The target was a transporter associated domain-containing protein from Gammaproteobacteria.

Target sequence: EVEPIRQLSRHTYAVSALTDIEKFNAFFATEFTDEEVDTFGGLVMQAFGHLPQRGEQIEFEQMDVKVTSADNRRLIQLRVTVSDEQLERMESRLVEAEEE

Starting nanobody, numbered sequentially rather than by an antibody scheme: QVQLQESGGGLVQAGGSLRLSCAVSGSIFSINTMDWYRQAPGKQRELVASLVSSGSTDYADSVKGRFTITRDNAKNTVYLQMNSLKPEDTAVYYCHAYNLGLGPGAPPGKYWGQGTQVTVSS

Modelled complex:
Amino acid sequence: EVEPIRQLSRHTYAVSALTDIEKFNAFFATEFTDEEVDTFGGLVMQAFGHLPQRGEQIEFEQMDVKVTSADNRRLIQLRVTVSDEQLERMESRLVEAEEE
Amino acid sequence: QVQLQESGGGLVQAGGSLRLSCAVSGSIFSINTMDWYRQAPGKQRELVASLVSSGSTDYADSVKGRFTITRDNAKNTVYLQMNSLKPEDTAVYYCHAYNLGLGPGAPPGKYWGQGTQVTVSS
């Protein structure tokens, strides 16, 4: 029932901090890797350099990432906004993966 | 398995209206983002209107206030109501569906219709 990635609008998505990096990459057409973290929230915390509070925002690999929910110890939910160019890449990967 | 079929195009005088329909075959219609694109001769295809499964809509600036995208999940159909048409709206209009691949059993995919011609005469 709980969806790790939900589309809010054409360019905006609600993303659980617990989303696997592999799942994130497959959906957003990105190529993130890391030896120590397995989740998108972990990558975002590394990018901030601290545990961000709700409302903090960072540009992460040409995506805008805003913290929509966090507690004192961890990120819970993020809002990811993608550009038109990112959307085109996301769509292009789906088309190629679908072909015969 | 998913097929998109546009209808409702045609010739109309400037200032007139048309309603385009896009019928979607397949049971996954309600989870797709449904878009309308258009392509005029010699130009790149451009997004006109988008309706995500949550109900959020987005429109190109050139059509805001004149075009309305809606969907009828019971009929698996998305509509584009086009009012106050201008000659520059002349194009082939394409229905587009975009499956996000979220959740179990929702295969990712991108689907295009074959297009319907809209011609607006002065």

All structures and binding outcomes here are predictions, with no experimental measurements behind them.

## Round 1: T33N/D58E

The nanobody received T33N in CDR1 and D58E in CDR2, and was predicted to bind far better. The starting design had no reliably modelled position on the target, whereas N33 now hydrogen-bonded to target Q7 and E58 to target H11. Glutamate's extra methylene may have brought its carboxylate within reach, though either mutation could have driven the gain. This design became the parent, the base for further mutations.

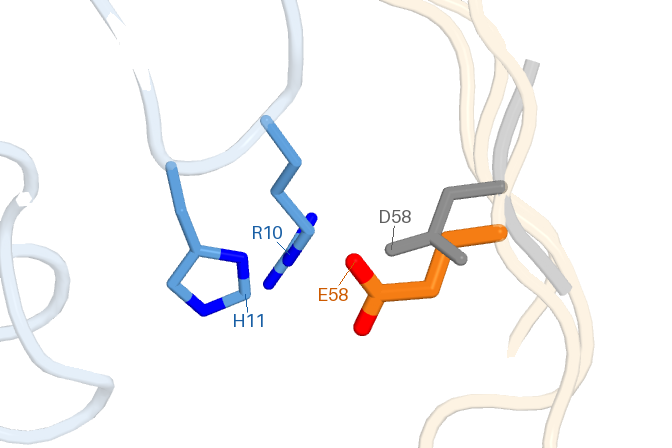
D58E beside target R10 and H11, with the old side chain in gray, the new one in orange and target residues in blue. Dashes in these pictures mark polar contacts in a single prediction; the discussion ignores those that don't recur across predictions.

## Round 2: E58D/G103S

Combining the reversal E58D with G103S in CDR3 brought a predicted loss, so the parent stayed. The shorter D58 gave up the hydrogen bond to target H11 and only grazed that residue and R10, while binder V52 also lost contact with R10. S103 lacked glycine's faint contact with target E3. This fitted the idea that reach mattered at position 58, without isolating it.

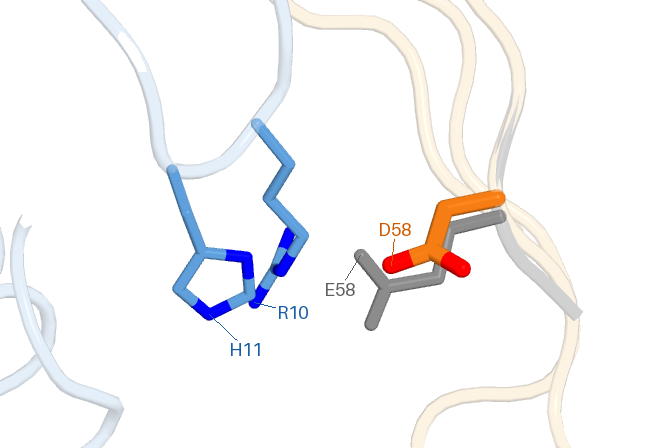
E58D with target R10 and H11.

## Round 3: V52I/K110F

Predicted affinity rose with V52I in CDR2 and K110F in CDR3, and both were carried forward. I52 kept valine's contacts with target Q7 and S9, though not R10, which binder D35 and S50 now met. Binder E58 added a hydrogen bond to target S9, while binder S54, S56 and Y98 lost contacts.

K110 had formed a salt bridge with target E96 and hydrogen bonds to the nearby target backbone. F110 gave these up and lay against E91, L94 and V95 on a target helix. Covering leucine and valine with a nonpolar ring plausibly outweighed an exposed charge pair, although V52I may have contributed.

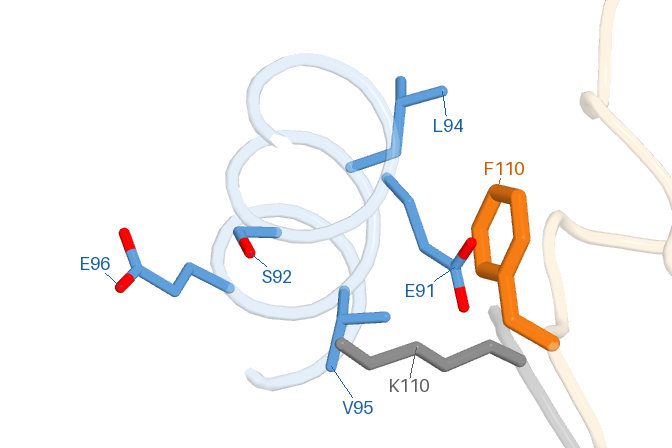
K110F among target E91, S92, L94, V95 and E96.

## Round 4: L100V/P108T

The CDR3 pair L100V/P108T was far inferior by the score and was dropped. L100 had reached target Q7, Y13 and F27, but the shorter valine met only F27, and binder L102 lost its contact with target R6. T108 rested more fully against target E98 than proline had. Poorer coverage of the aromatic patch was one likely cost, and removing proline may also have loosened the loop.

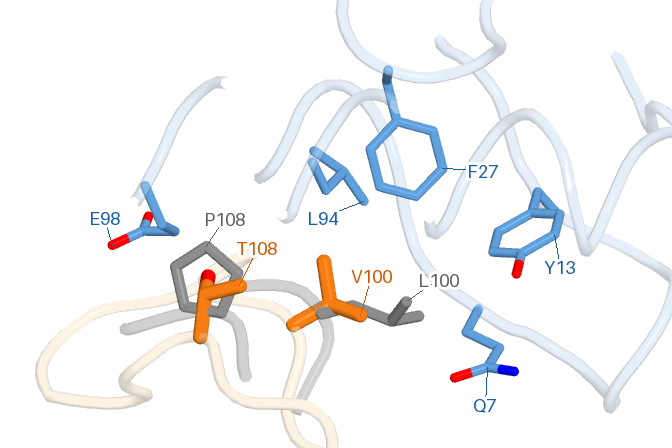
L100V and P108T with target Q7, Y13, F27, L94 and E98.

## Round 5: N33R/Y98I

With N33R in CDR1 and Y98I in CDR3, predicted affinity fell steeply, and neither was kept. In the parent, N33 only brushed target Q7, while Y98 hydrogen-bonded to target Q7 and R10 and leaned against R10. The variant could not be placed with confidence. Isoleucine lacks tyrosine's ring and hydroxyl, and an arginine near target R10 might have been repelled, so both mutations were suspects.

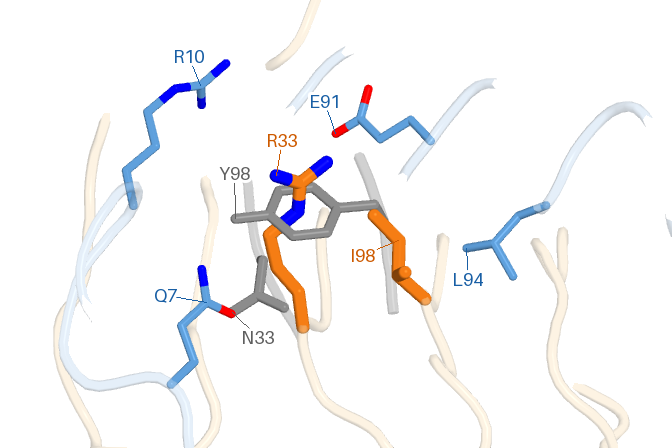
Y98I and N33R with target Q7, R10, E91 and L94.

## Round 6: S54A

The single CDR2 mutation S54A produced a large predicted loss and was discarded. S54 had made no consistent contact with the target in the parent, yet removing its hydroxyl left the binding mode uncertain. The contacts did not explain this. Serine may have helped shape the loop, but that remained a guess.

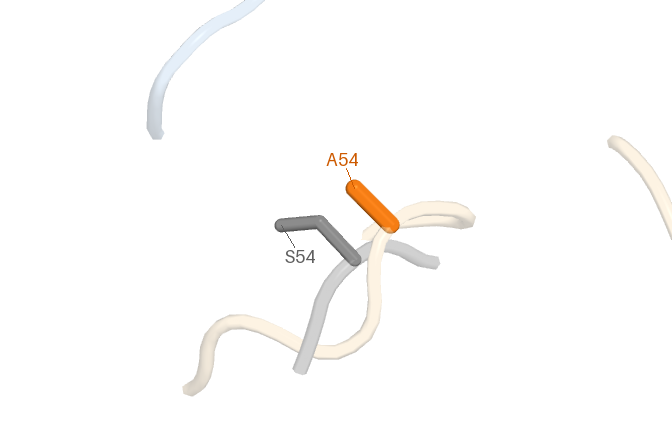
S54A, with no target residue close enough to be drawn.

## Round 7: P107S/F110W

A variant carrying P107S/F110W in CDR3 was predicted to bind worse, leaving the parent in place. W110 still covered target L94 and V95 but lost phenylalanine's contact with E91, and S107 lost proline's light touch on target E98. The larger indole may have fitted the helix less neatly, or the loop may have missed proline's rigidity.

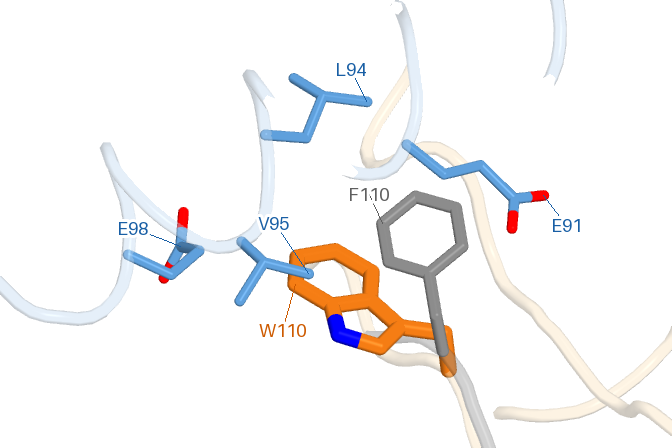
F110W next to target E91, L94, V95 and E98.

## Round 8: G105D/F110R

G105D/F110R, both in CDR3, proved inferior by the score and was set aside. Binder position 105 had no lasting target contact before or after. R110 formed salt bridges with target E91 and E96 and backbone hydrogen bonds with V95 and A97, but no longer nestled against V95.

Elsewhere, binder D35 and S50 lost target R10, binder E58 lost its hydrogen bond to target S9, and D35 sat near the similarly charged target E91. Arginine looked well matched to the acidic helix, but these wider changes may have outweighed its new bonds.

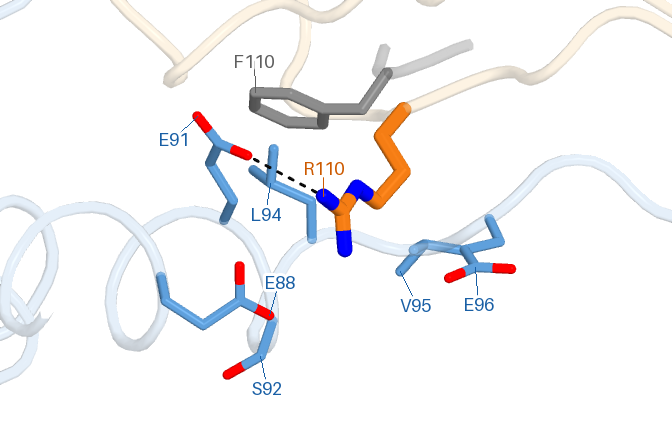
F110R with target E88, E91, S92, L94, V95 and E96.

## Round 9: P108G/F110R

Pairing P108G with F110R in CDR3 gave a large predicted loss, and the parent was retained. The nanobody shifted on the target, with G108 skimming target L94 and V95 and R110 forming a salt bridge to target E91. Binder Y98 also picked up E91, but binder D35 and S50 again lost target R10, and E58 its hydrogen bond to target S9. Glycine's flexibility may have encouraged the shift.

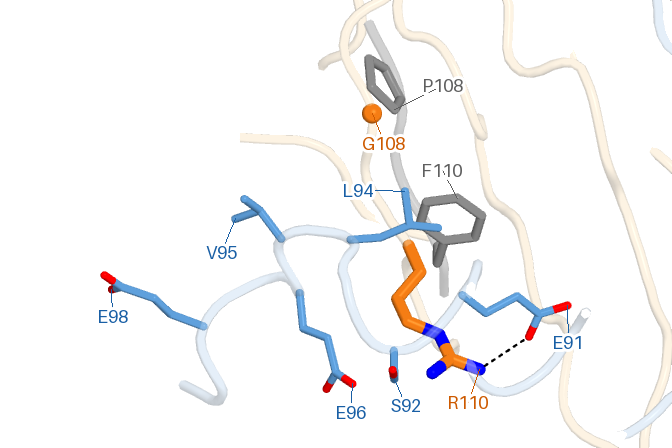
F110R and P108G with target E91, S92, L94, V95, E96 and E98.

## Round 10: E58R/L100F

Predicted affinity fell sharply after E58R in CDR2 and L100F in CDR3, and the pair was dropped. E58 had hydrogen-bonded to target S9 and H11 while lying against R10, and L100 had contacted target Q7, Y13 and F27. No dependable complex emerged for the variant. Reversing the charge beside R10 could have caused repulsion, and a rigid phenyl ring may not have fitted leucine's space.

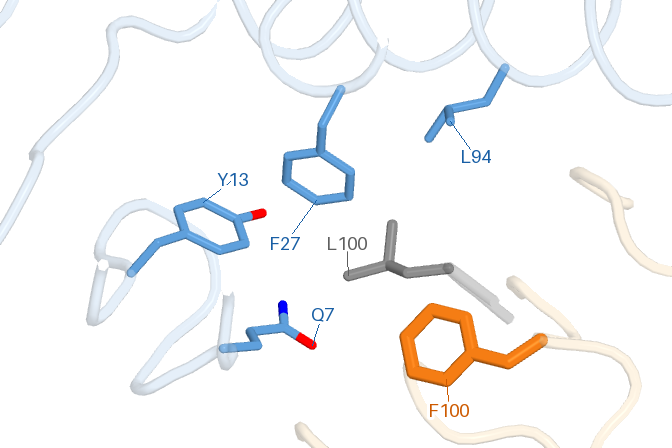
L100F laid onto the parent's pose, with target Q7, Y13, F27 and L94.

## Round 11: N33L/G103T

N33L in CDR1 with G103T in CDR3 was predicted to bind far worse and went no further. In the parent, N33 had only grazed target Q7, and G103 target E3, yet the variant's placement was unreliable. Such faint contacts explained little. Leucine may have suited the polar surroundings poorly, or threonine may have restricted a backbone that relied on glycine.

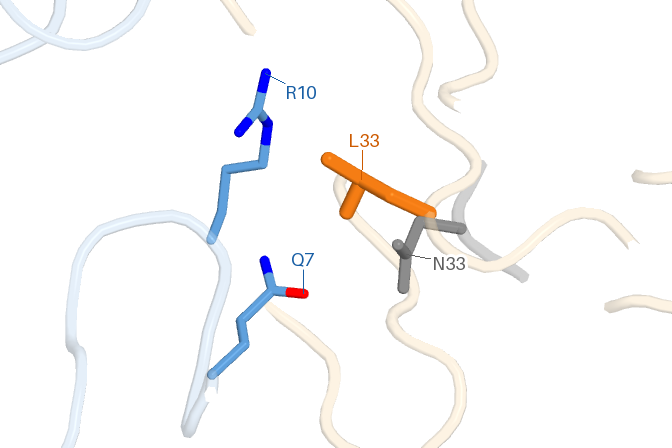
N33L overlaid on the parent's pose, beside target Q7 and R10.

## Round 12: S50N/Y98N

A large predicted loss followed S50N in CDR2 and Y98N in CDR3, so neither was adopted. Both original residues had rested against target R10, with Y98 also hydrogen-bonding to it and to target Q7. The variant found no convincing binding mode. Asparagine can form hydrogen bonds, but it probably lacked the reach at position 98 and may have crowded position 50.

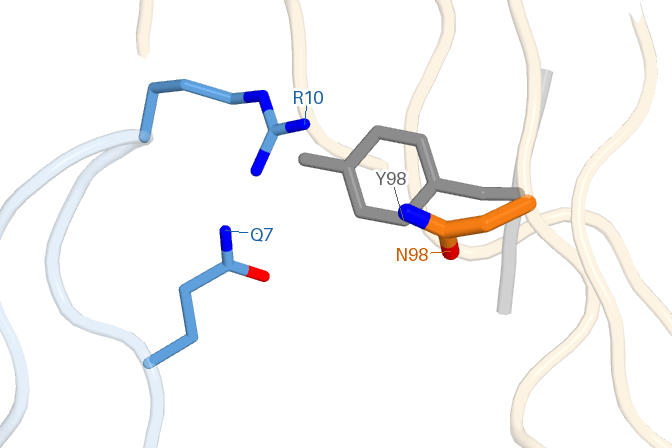
Y98N laid onto the parent's pose, with target Q7 and R10.

## Round 13: L100V/G109R

The CDR3 combination L100V/G109R was far inferior by the score, and the parent stood. L100 had contacted target Q7, Y13 and F27, whereas G109 had no stable partner. The new complex was too uncertain to read contacts from. Valine at position 100 had now featured in two large predicted losses, which suggested that length mattered there, although each time a second mutation came with it.

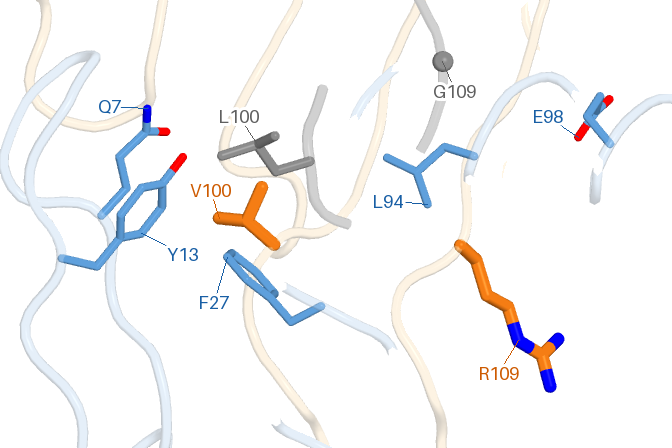
L100V and G109R with target Q7, Y13, F27, L94 and E98.

## Round 14: S56V

The single CDR2 mutation S56V produced a predicted gain, and the variant became the parent. Serine had hydrogen-bonded to the backbone of target L8, while valine sat against neighbouring S9. An exposed hydrogen bond competes with water and can be worth little, so a snug fit against this target loop may have offered more.

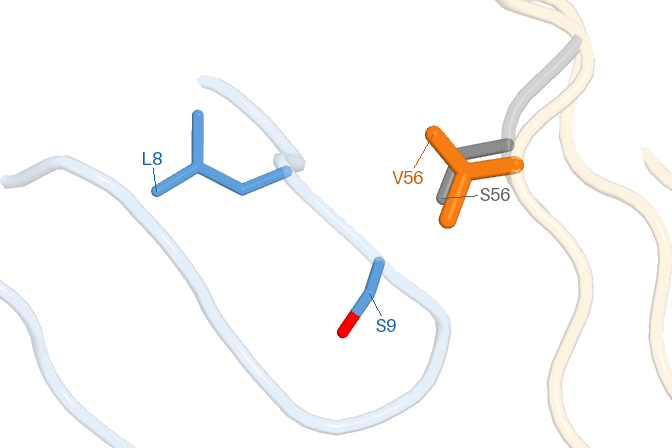
S56V beside target L8 and S9.

## Round 15: G103R/F110R

With G103R/F110R in CDR3, the nanobody was predicted to bind far worse, and both were discarded. R103 lost glycine's slight contact with target E3. R110 made salt bridges to target E88 and E91 but left V95 uncovered. Binder H96 lost its hydrogen bond to E91, binder D35 came close to that same acidic residue, and binder E58 let go of target S9. Added salt bridges again appeared not to compensate for the surrounding disruption.

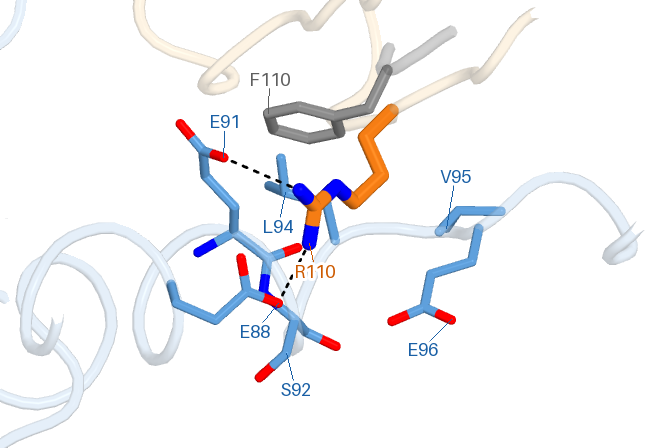
F110R among target E88, E91, S92, L94, V95 and E96.

## Round 16: S50T/Y98F

Predicted affinity fell a long way with S50T in CDR2 and Y98F in CDR3, leaving the parent unchanged. S50 and Y98 had both lain against target R10, and Y98 had hydrogen-bonded to target Q7. The variant had no trustworthy placement. Losing tyrosine's hydroxyl was a plausible cause, but so was crowding from threonine's extra methyl group.

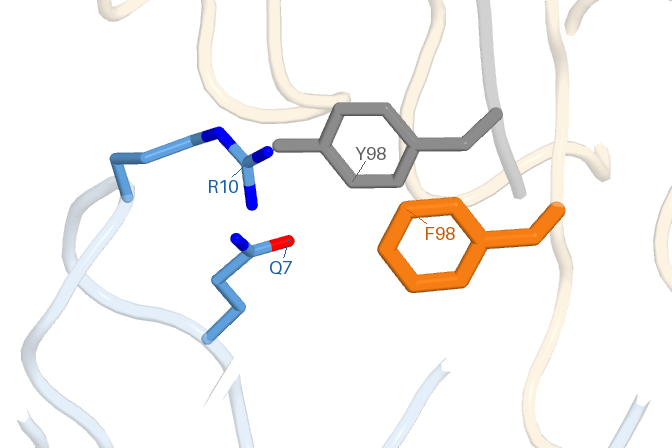
Y98F with target Q7 and R10.

## Round 17: I52F/L100I

I52F in CDR2 and L100I in CDR3 together brought a large predicted loss and were not kept. I52 had fitted against target Q7 and S9, and L100 against target Y13 and F27, but the variant's orientation was unresolved. Both positions stayed hydrophobic, which pointed to shape: perhaps too much bulk at 52, or branching too near the backbone at 100.

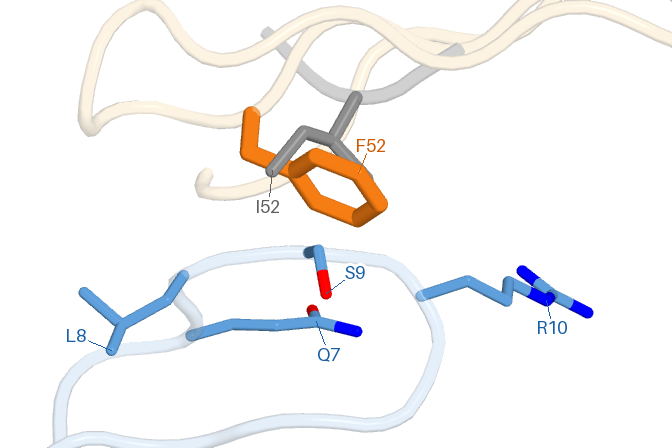
I52F with target Q7, L8, S9 and R10.

## Round 18: F110N

On its own, F110N in CDR3 was predicted to bind far worse, so phenylalanine stayed. N110 hydrogen-bonded to the backbone of target E91 and still touched L94, but lost V95. Binder N33 gained a hydrogen bond to target Q7, while binder E58 lost target S9, and binder D35 left target R10 and lay near the like-charged E91. This comparison isolated position 110 and suggested that a small polar group could not replace the ring's nonpolar surface.

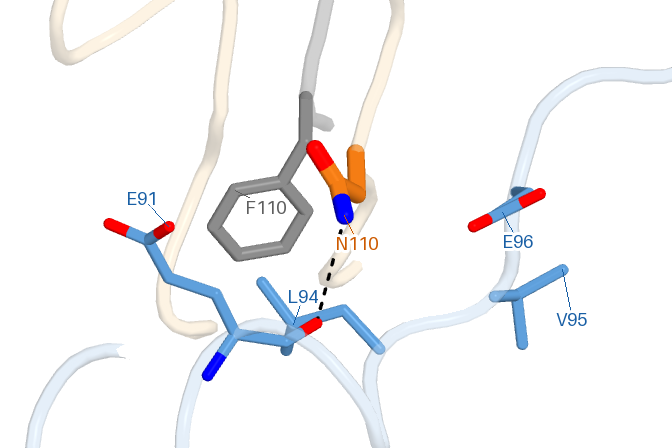
F110N with target E91, L94, V95 and E96.

## What this target wants from a binder

The best design came from round 14. It carried T33N/V52I/S56V/D58E/K110F, had a confidently modelled interface and was predicted to bind far better than the starting nanobody.

Final sequence: QVQLQESGGGLVQAGGSLRLSCAVSGSIFSINNMDWYRQAPGKQRELVASLISSGVTEYADSVKGRFTITRDNAKNTVYLQMNSLKPEDTAVYYCHAYNLGLGPGAPPGFYWGQGTQVTVSS

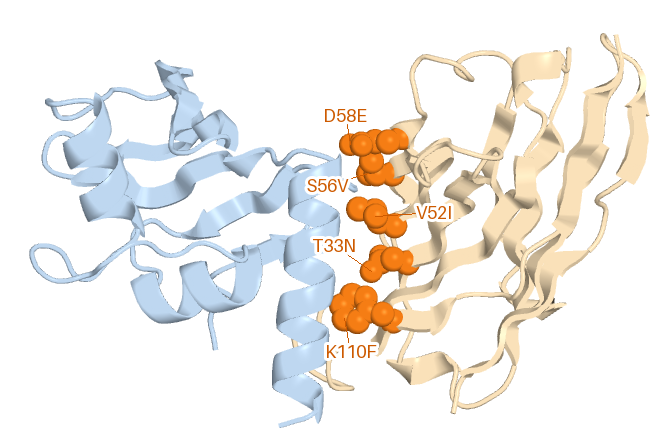
The whole final complex, with the target in pale blue, the binder in pale orange and side chains that differ from the start as orange spheres.

Along the target's polar stretch from Q7 to H11, the predictions favored precisely sized side chains. Binder D35 formed a salt bridge with target R10, flanked by a small S50 and by Y98, which also hydrogen-bonded to target Q7. Glutamate at binder position 58 reached target S9 and H11, while the aliphatic I52 and V56 fitted against S9.

At the nonpolar patches, they favored leucine at binder position 100 against target Y13 and F27, and phenylalanine at 110 against target E91, L94 and V95. In support, binder L102 contacted target I5, R6 and F27, binder P108 met target L94, and binder H96 hydrogen-bonded to target E91.

The predictions disfavored designs with charged or small polar residues at binder position 110, even when these added salt bridges or hydrogen bonds. They also went against designs that shortened or reversed the charge of E58, replaced Y98 or L100, or put bulkier groups at 33, 50, 52, 103 or 110. Most of that evidence came from paired mutations, so the firmest predicted preferences were those tested alone: valine over serine at 56, phenylalanine over asparagine at 110, and serine over alanine at 54, despite its lack of a stable target contact.